# Reshaping a minibinder's interface with GldC

The target was the gliding motility protein GldC from Saprospirales.

Target sequence: MNSKVKKTSEITIKVGLDENNMPIAMDWAASDNPAGKTPQAVKGMLLSLFSERQKETLKIDLWTKDMQVQEMDRFVYQTLRGMADTYFKATQNKEMANALQQFVFYFGQQTNIIPKQEDVK

Starting binder: MKVDLKKLSEEELLELAVEIALEEVEGAKLVEPPILLYKDDKGNLYTISVTIRDEEGQRYKVYVDYNPKTNRIFVEILASYSFNEKEEQ

Structure prediction before any mutation:
Amino acid sequence: MNSKVKKTSEITIKVGLDENNMPIAMDWAASDNPAGKTPQAVKGMLLSLFSERQKETLKIDLWTKDMQVQEMDRFVYQTLRGMADTYFKATQNKEMANALQQFVFYFGQQTNIIPKQEDVK
Amino acid sequence: MKVDLKKLSEEELLELAVEIALEEVEGAKLVEPPILLYKDDKGNLYTISVTIRDEEGQRYKVYVDYNPKTNRIFVEILASYSFNEKEEQ
């Protein structure tokens, strides 16, 4: 079905680089963000772009020099959790979404983000 | 008074997750029905995804993990920005 574009929304990511081209500051903003258009500072970005022409994924992953290992663990954990959710909503593939969520729990336990509990299963 | 998670049906777990999520953000409203995102084979772990919006329009994904074996609930809330989901009307 061919639909006409009715509205354009812009997402802007700005990356501040030091003299060695290393990220030291990042922010993001969206033109129609209801929470406001003021740029929000972030320490990391994991961006995946699926090429319409090539049917392949481009990865644009950046993080600031001062990002700590514990911050990266939490960032990756929360990203994986959101990916399981997004994948389920987009595909309805419950089996694979469950497998993703199972790994998310494992990752969280191994990185000490999730409090240790008795074994489940 | 504590809730016994082992005695709750899936529908009751979904309803509880919405209650919990709405308490996380003052004045929040539910965006769409809750989703049972994960259930292990033995029913020892559930994850329910709840999408809410505050009074200023900020969206959040709230993940409610139930462990019926230990009767514990873990809650995580993430700010989100999305166009691909229809809001409840």

All structures and outcomes described here were computed predictions, and none was tested by experiment.

## The binder's loops and the target's tail

The first variant was Glu32→Asp/Leu36→Ala/Gly57→Ile/Glu85→Asp. Both binder glutamates had formed salt bridges with target Lys89, Leu36 had a backbone hydrogen bond to target Lys94, and Gly57 had grazed target Pro34. The combination was expected to hurt, so the starting binder remained the working design. Ile57 rested against the proline and positions 32 and 36 kept their bonds, but Asp85 lost its salt bridge and binder Phe74 left target Pro115. Those losses may have outweighed the gain.

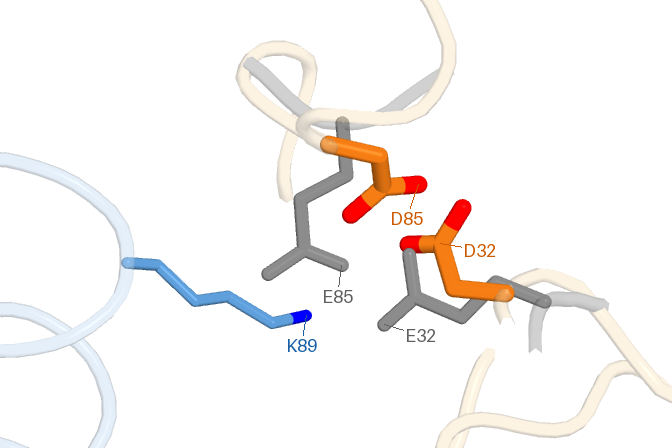
Glu85→Asp and Glu32→Asp near target Lys89, with old side chains in gray, new ones in orange and the target in blue. In every panel, a dashed line is a polar contact in that particular model; some don't hold up in repeat predictions, and the text doesn't count them.

In Asp40→Ser/Leu45→Tyr/Phe74→Leu, the old aspartate had no steady partner, the leucine had lain against target Phe105, and the phenylalanine against target Pro115. This variant was expected to help and became the working design. Tyr45 spanned target Phe105, Glu118 and Val120, Ser40 met target Lys121, and Leu74 only brushed the proline. Binder Asn67 and Arg72 also bonded to target Glu118, and binder Tyr38 to the backbone of target Val120. Engaging this C-terminal tail probably mattered, although no single substitution could be credited.

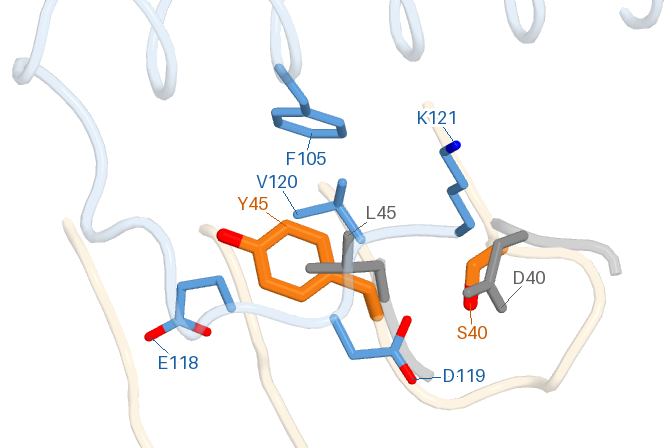
Leu45→Tyr and Asp40→Ser with target Phe105, Glu118, Val120 and Lys121.

Glu32→Tyr/Arg72→His/Leu78→Thr replaced residues that had formed salt bridges with target Lys89 and Glu118 and touched target Gln78, respectively. Together the substitutions were expected to hurt. Tyr32 leaned on the lysine without pairing charges, while His72 and Thr78 had no lasting contacts, perhaps because they were too short.

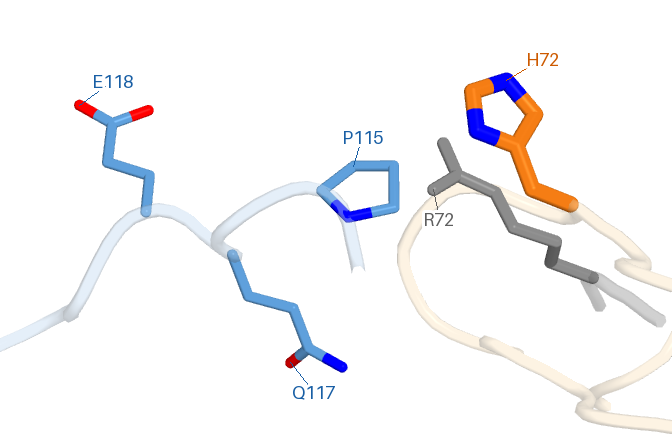
Arg72→His with target Pro115, Gln117 and Glu118.

Lys39→Glu reversed the charge of a first-strand residue that had skimmed target Asn98. It was expected to make little difference and was not kept. Glu39 gained a backbone hydrogen bond to that asparagine, apparently without much benefit.

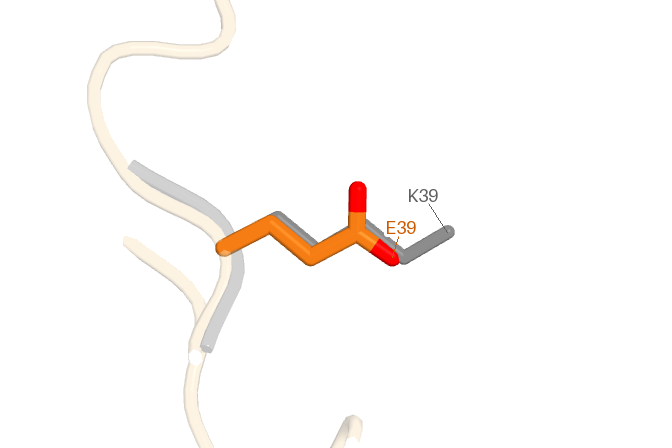
Lys39→Glu, with no target residue near enough to draw.

Lys42→Asp reversed a loop charge that had sat loosely by target Asp119 and Lys121. The prediction was that it would hurt. Asp42 found no steady partner, and binder Tyr38 and Ser40 lost their holds on the tail. Repulsion from the tail's acidic residues was a plausible cause.

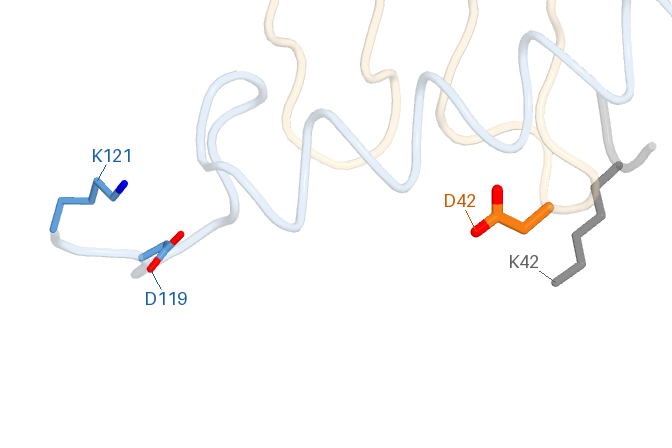
Lys42→Asp with target Asp119 and Lys121.

Next came Leu36→Pro/Asn44→Thr/Lys86→His. The leucine's backbone had bonded to target Lys94, the asparagine had brushed target Asp119, and the lysine had no stable contact. The expected effect was neutral, and the working design stood. Proline, which lacks an amide hydrogen, lost the backbone bond, suggesting that this bond was dispensable. Thr44 and His86 made little or no contact.

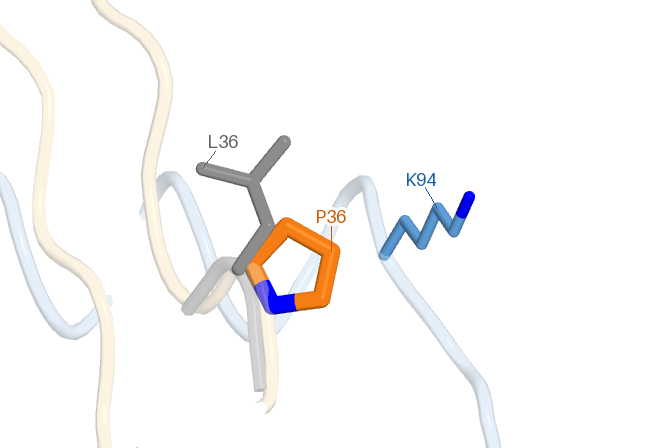
Leu36→Pro with target Lys94.

Tyr45→Asn exchanged the loop ring that had covered target Phe105, Glu118 and Val120 for a small polar group. This was expected to hurt. Asn45 held none of those contacts, and binder Asn67 and Arg72 both let go of target Glu118. A broad side chain here seemed to hold the tail where other residues could reach it.

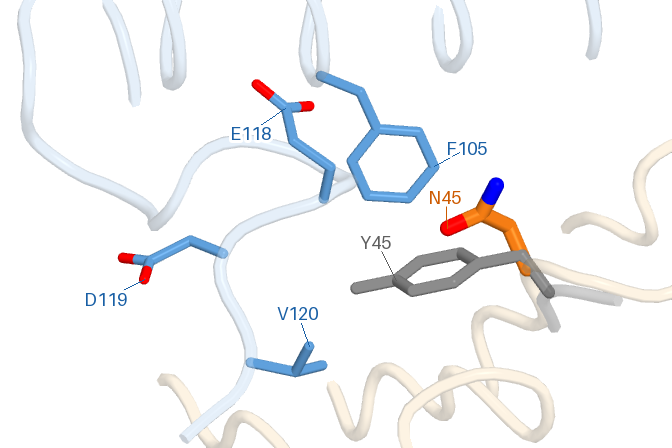
Tyr45→Asn with target Phe105, Glu118 and Val120.

Ser40→Arg altered the loop residue that had rested on target Lys121. It was expected to hurt badly. Arg40 lay against target Phe105 instead, binder Tyr38 lost that ring, and both it and binder Tyr45 parted from target Val120. The long arginine probably crowded a site better filled by the tyrosines, so its new contact came at their expense.

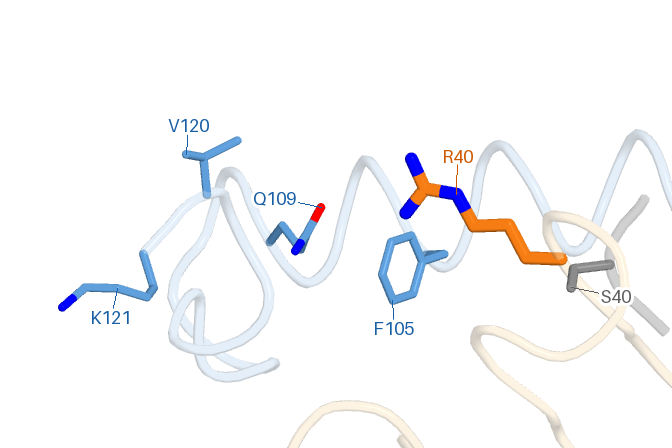
Ser40→Arg with target Phe105, Gln109, Val120 and Lys121.

## The binder's sheet and its flanking loops

Tyr63→Asp changed a third-strand residue that had lain across target Arg81 and Asp85 and hydrogen-bonded to the latter. The substitution was expected to hurt. Asp63 formed a salt bridge with the arginine, but binder Glu76 lost its own bridge to it. The new pair thus seemed merely to replace an old one, while the ring's contacts with the target aspartate disappeared.

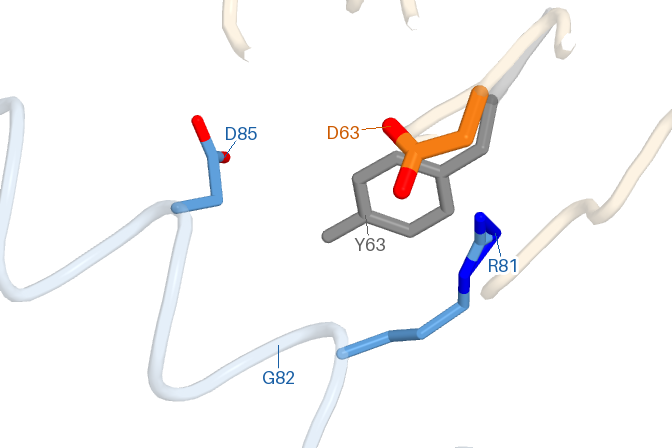
Tyr63→Asp with target Arg81, Gly82 and Asp85.

Glu32→Asp/Leu36→Tyr/Tyr45→Leu involved, in order, the salt bridge to target Lys89, the backbone bond to target Lys94, and the ring between target Phe105 and the tail. The set was predicted to hurt. Tyr36 kept the backbone bond, but Asp32 lost the bridge, and Leu45 reached target Phe105 and Val120 without Glu118. Either loss could have contributed.

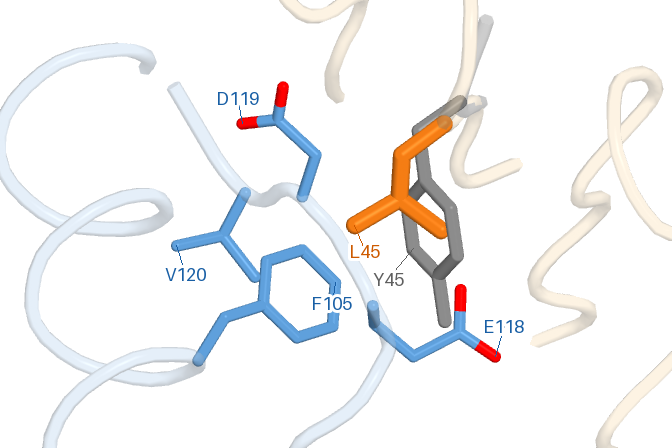
Tyr45→Leu with target Phe105, Glu118 and Val120.

Phe83→Lys replaced a loop ring that had sat against target Ser9 and Asp32. This change was expected to help, and it entered the working design. Lys83 formed a salt bridge with the aspartate. A flexible, positive side chain likely suited this polar, acidic patch better than a hydrophobic ring did.

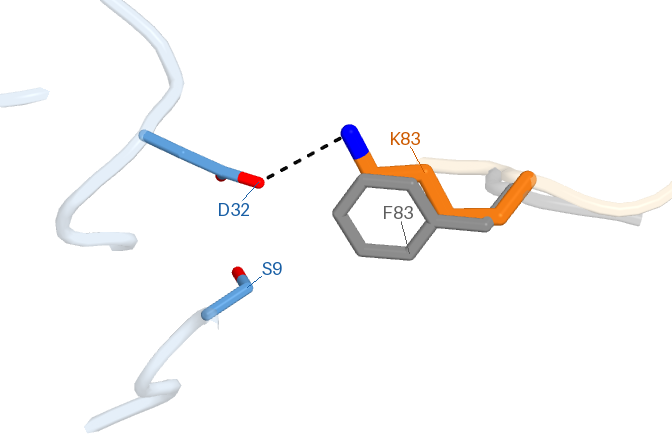
Phe83→Lys with target Ser9 and Asp32.

Lys39→Glu was then tried on this background, where the lysine still only skimmed target Asn98. No appreciable change was expected, and it was left out. The backbone bond to the asparagine appeared again, while binder Lys42 lost a salt bridge to target Asp119, possibly an even trade.

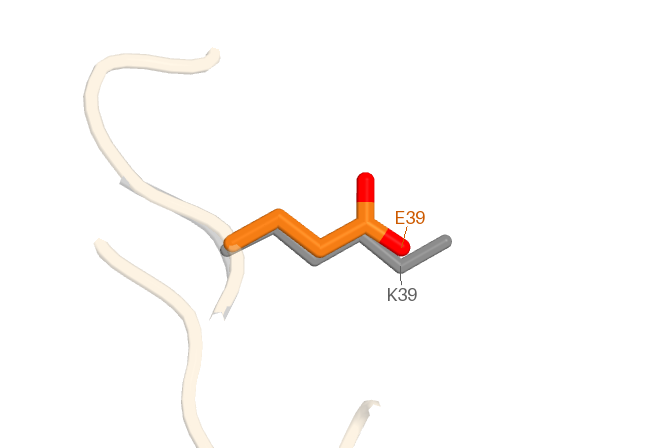
Lys39→Glu, with no target residue within drawing distance.

## Strands facing the target's helices

In Leu37→Met/Lys39→Glu/Ile48→Val/Glu85→Asp, the leucine had touched target Asp85, the lysine had grazed target Asn98, the isoleucine had no steady contact, and the glutamate had paired with target Lys89. The variant was expected to help, and all four substitutions joined the working design. Met37 extended its contact to target Ala84, Glu39 added a salt bridge to target Lys94 alongside its backbone bond, and binder Asp85 kept the pairing. The methionine's reach and the new bridge were plausible contributors, although Glu39 alone had been neutral.

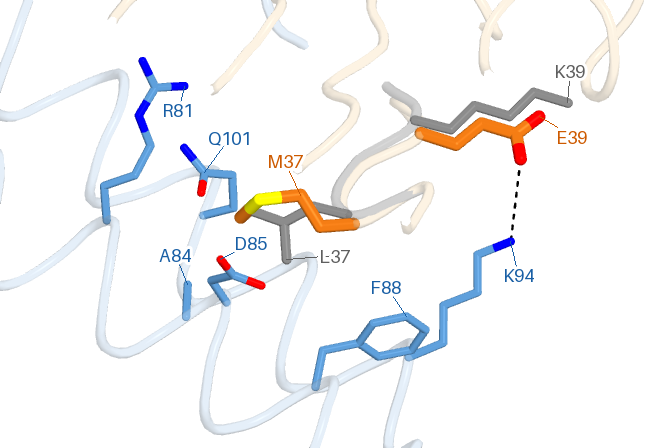
Leu37→Met and Lys39→Glu with target Ala84, Asp85, Phe88 and Lys94.

Leu36→Val/Lys42→Asn/Glu76→Asp/Lys83→Arg followed. Leu36 had brushed target Phe88, Lys42 had bonded backbone to backbone with target Lys121, Glu76 had engaged target Gln78 and Arg81, and Lys83 had paired with target Asp32. These changes were expected to hurt. Arg83 kept its pairing, but Asn42 lost the backbone bond and Asp76 switched its salt bridge from target Arg81 to Arg74. The looser tail or the switched partner might have been responsible.

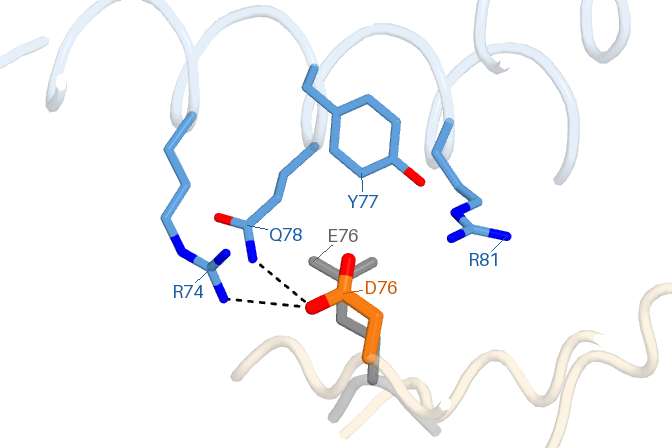
Glu76→Asp with target Arg74, Tyr77, Gln78 and Arg81.

Met37→Phe/Glu76→Asp/Lys83→Leu changed the residue lying on target Ala84 and Asp85, along with the partners of target Arg81 and Asp32. The trio was expected to hurt. Phe37 additionally reached target Phe88 and Gln101, but Asp76 switched arginines again, and both Leu83 and binder Tyr81 lacked the former bonds to target Asp32. The wider packing apparently did not offset these polar losses.

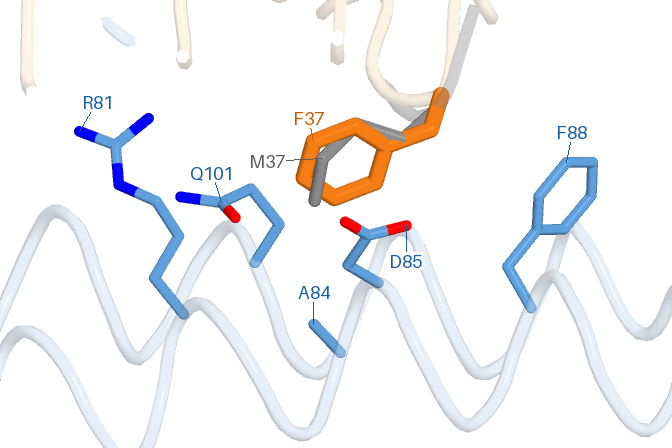
Met37→Phe with target Ala84, Asp85, Phe88 and Gln101.

In Met37→His/Tyr45→Leu/Gln58→Ile/Asp65→Thr, the methionine had touched target Ala84 and Asp85, the tyrosine target Phe105 and the tail, and the glutamine target Ala35, while the aspartate had paired with target Arg81. This variant was expected to hurt severely. Ile58 kept its contact, but His37 made only glancing ones, Leu45 lost target Glu118 and Val120, and Thr65 offered a hydrogen bond in place of the salt bridge. Weakening several sites at once probably explained the size of the effect.

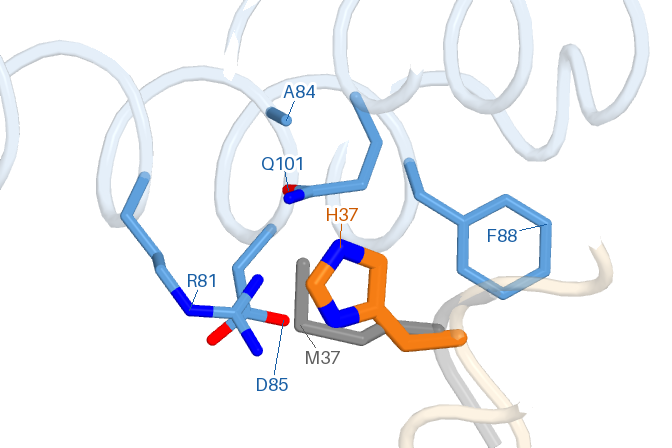
Met37→His with target Arg81, Ala84, Asp85 and Gln101.

## The aromatic positions

Leu36→Tyr/Ser40→Asp/Glu56→Asp/Tyr63→Trp altered light contacts at binder positions 36 and 56, the serine beside target Lys121, and the ring over target Arg81 and Asp85. The expectation was that it would hurt. Trp63 preserved the ring's contacts and added target Gly82, but Asp40 lost the lysine, and binder Tyr38 lost its hydrogen bonds to target Gln102 and Val120. The harm may therefore have arisen near the tail, which left tryptophan's own effect unresolved.

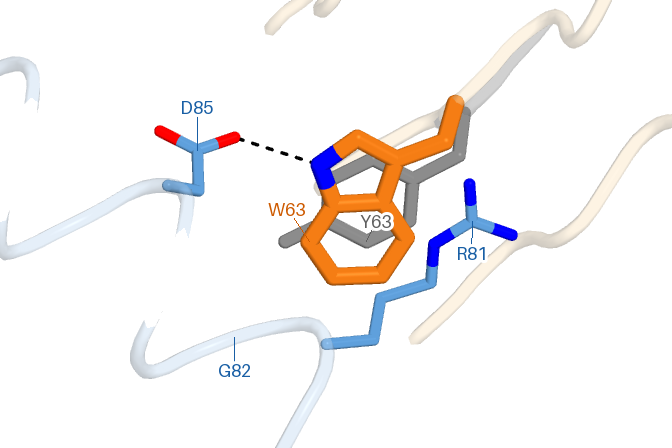
Tyr63→Trp with target Arg81, Gly82 and Asp85.

Tyr45→Phe removed only the hydroxyl from the side chain contacting target Phe105, Glu118 and Val120. It was expected neither to help nor to hurt, and tyrosine stayed. Phe45 gave up the glutamate but kept both hydrophobic partners. Together with the asparagine and leucine variants, this suggested that the aromatic ring mattered more than its hydroxyl.

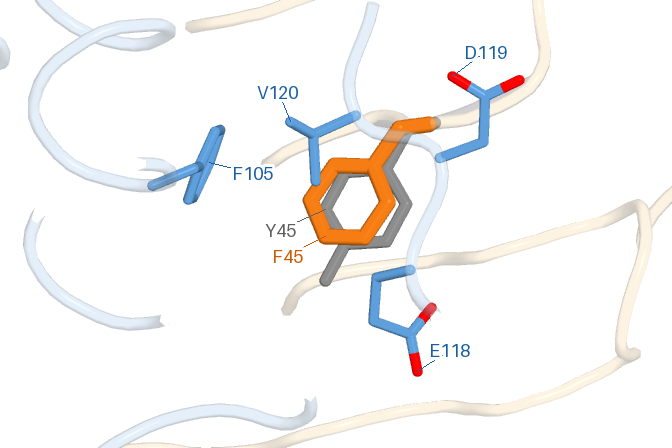
Tyr45→Phe with target Phe105, Glu118 and Val120.

Tyr38→Ser/Asp41→Gln/Tyr81→Leu involved two separate patches. Binder Tyr38 had lain along target Asn98, Gln101, Gln102 and Phe105 and bonded to the tail, with Asp41 making light contact nearby. Binder Tyr81 had nestled among target Ile11, Trp28, Ala30 and Asn33 while bonding to target Ser9 and Asp32. The variant was expected to hurt greatly. The binder could no longer be placed reliably, so no new contacts could be read. One or both tyrosines probably served as anchors, though neither was tested alone.

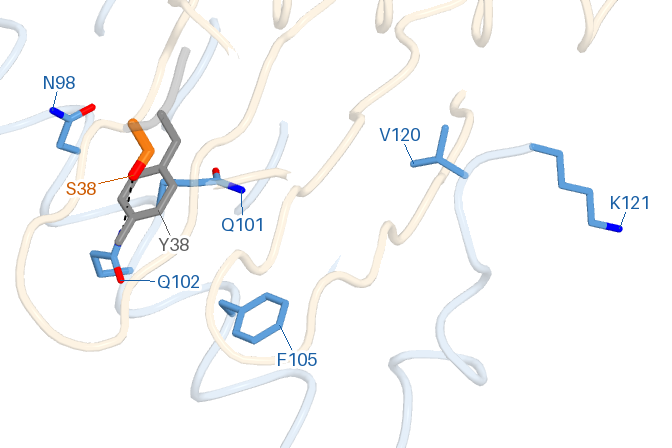
Tyr38→Ser with target Asn98, Gln101, Gln102, Phe105 and Val120.

## The whole interface

The best design carried Leu37→Met/Lys39→Glu/Asp40→Ser/Leu45→Tyr/Ile48→Val/Phe74→Leu/Phe83→Lys/Glu85→Asp. Relative to the starting binder, these substitutions together were expected to help greatly, and the interface was predicted with confidence.

Final binder: MKVDLKKLSEEELLELAVEIALEEVEGAKLVEPPILMYESDKGNYYTVSVTIRDEEGQRYKVYVDYNPKTNRILVEILASYSKNDKEEQ

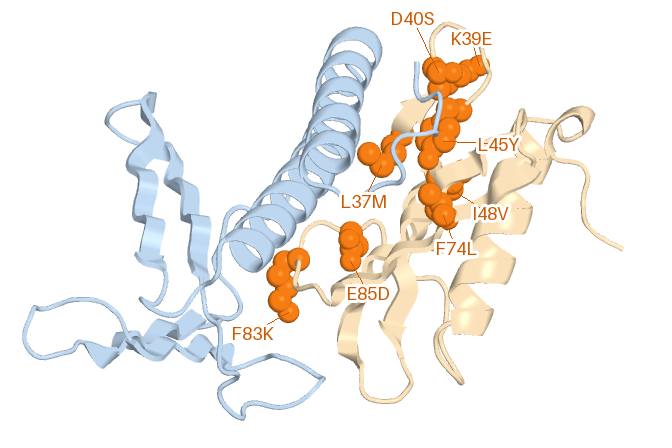
The final complex, with the target in pale blue, the binder in pale orange and side chains that differ from the start as orange spheres.

The predictions favored aromatic side chains at the main contact sites: binder Tyr38 and either tyrosine or phenylalanine at 45 around target Phe105 and Val120, binder Tyr63 over target Arg81 and Asp85, and binder Tyr81 by target Ile11 and Trp28. The best design also had a flexible, nonpolar methionine at 37 against a target helix, and a small serine at 40 and a lysine at 42 along the tail.

Around those rings, the predictions favored complementary charges, most clearly binder Lys83 opposite target Asp32. Binder Asp65 and Glu76 paired with target Arg81, and binder Arg72 with target Glu118, although these were only ever changed in combination. The changes to avoid, by these predictions, were a bulky arginine at binder position 40, an aspartate at 42, and small polar residues in place of the interface tyrosines, even where the replacement made a new salt bridge.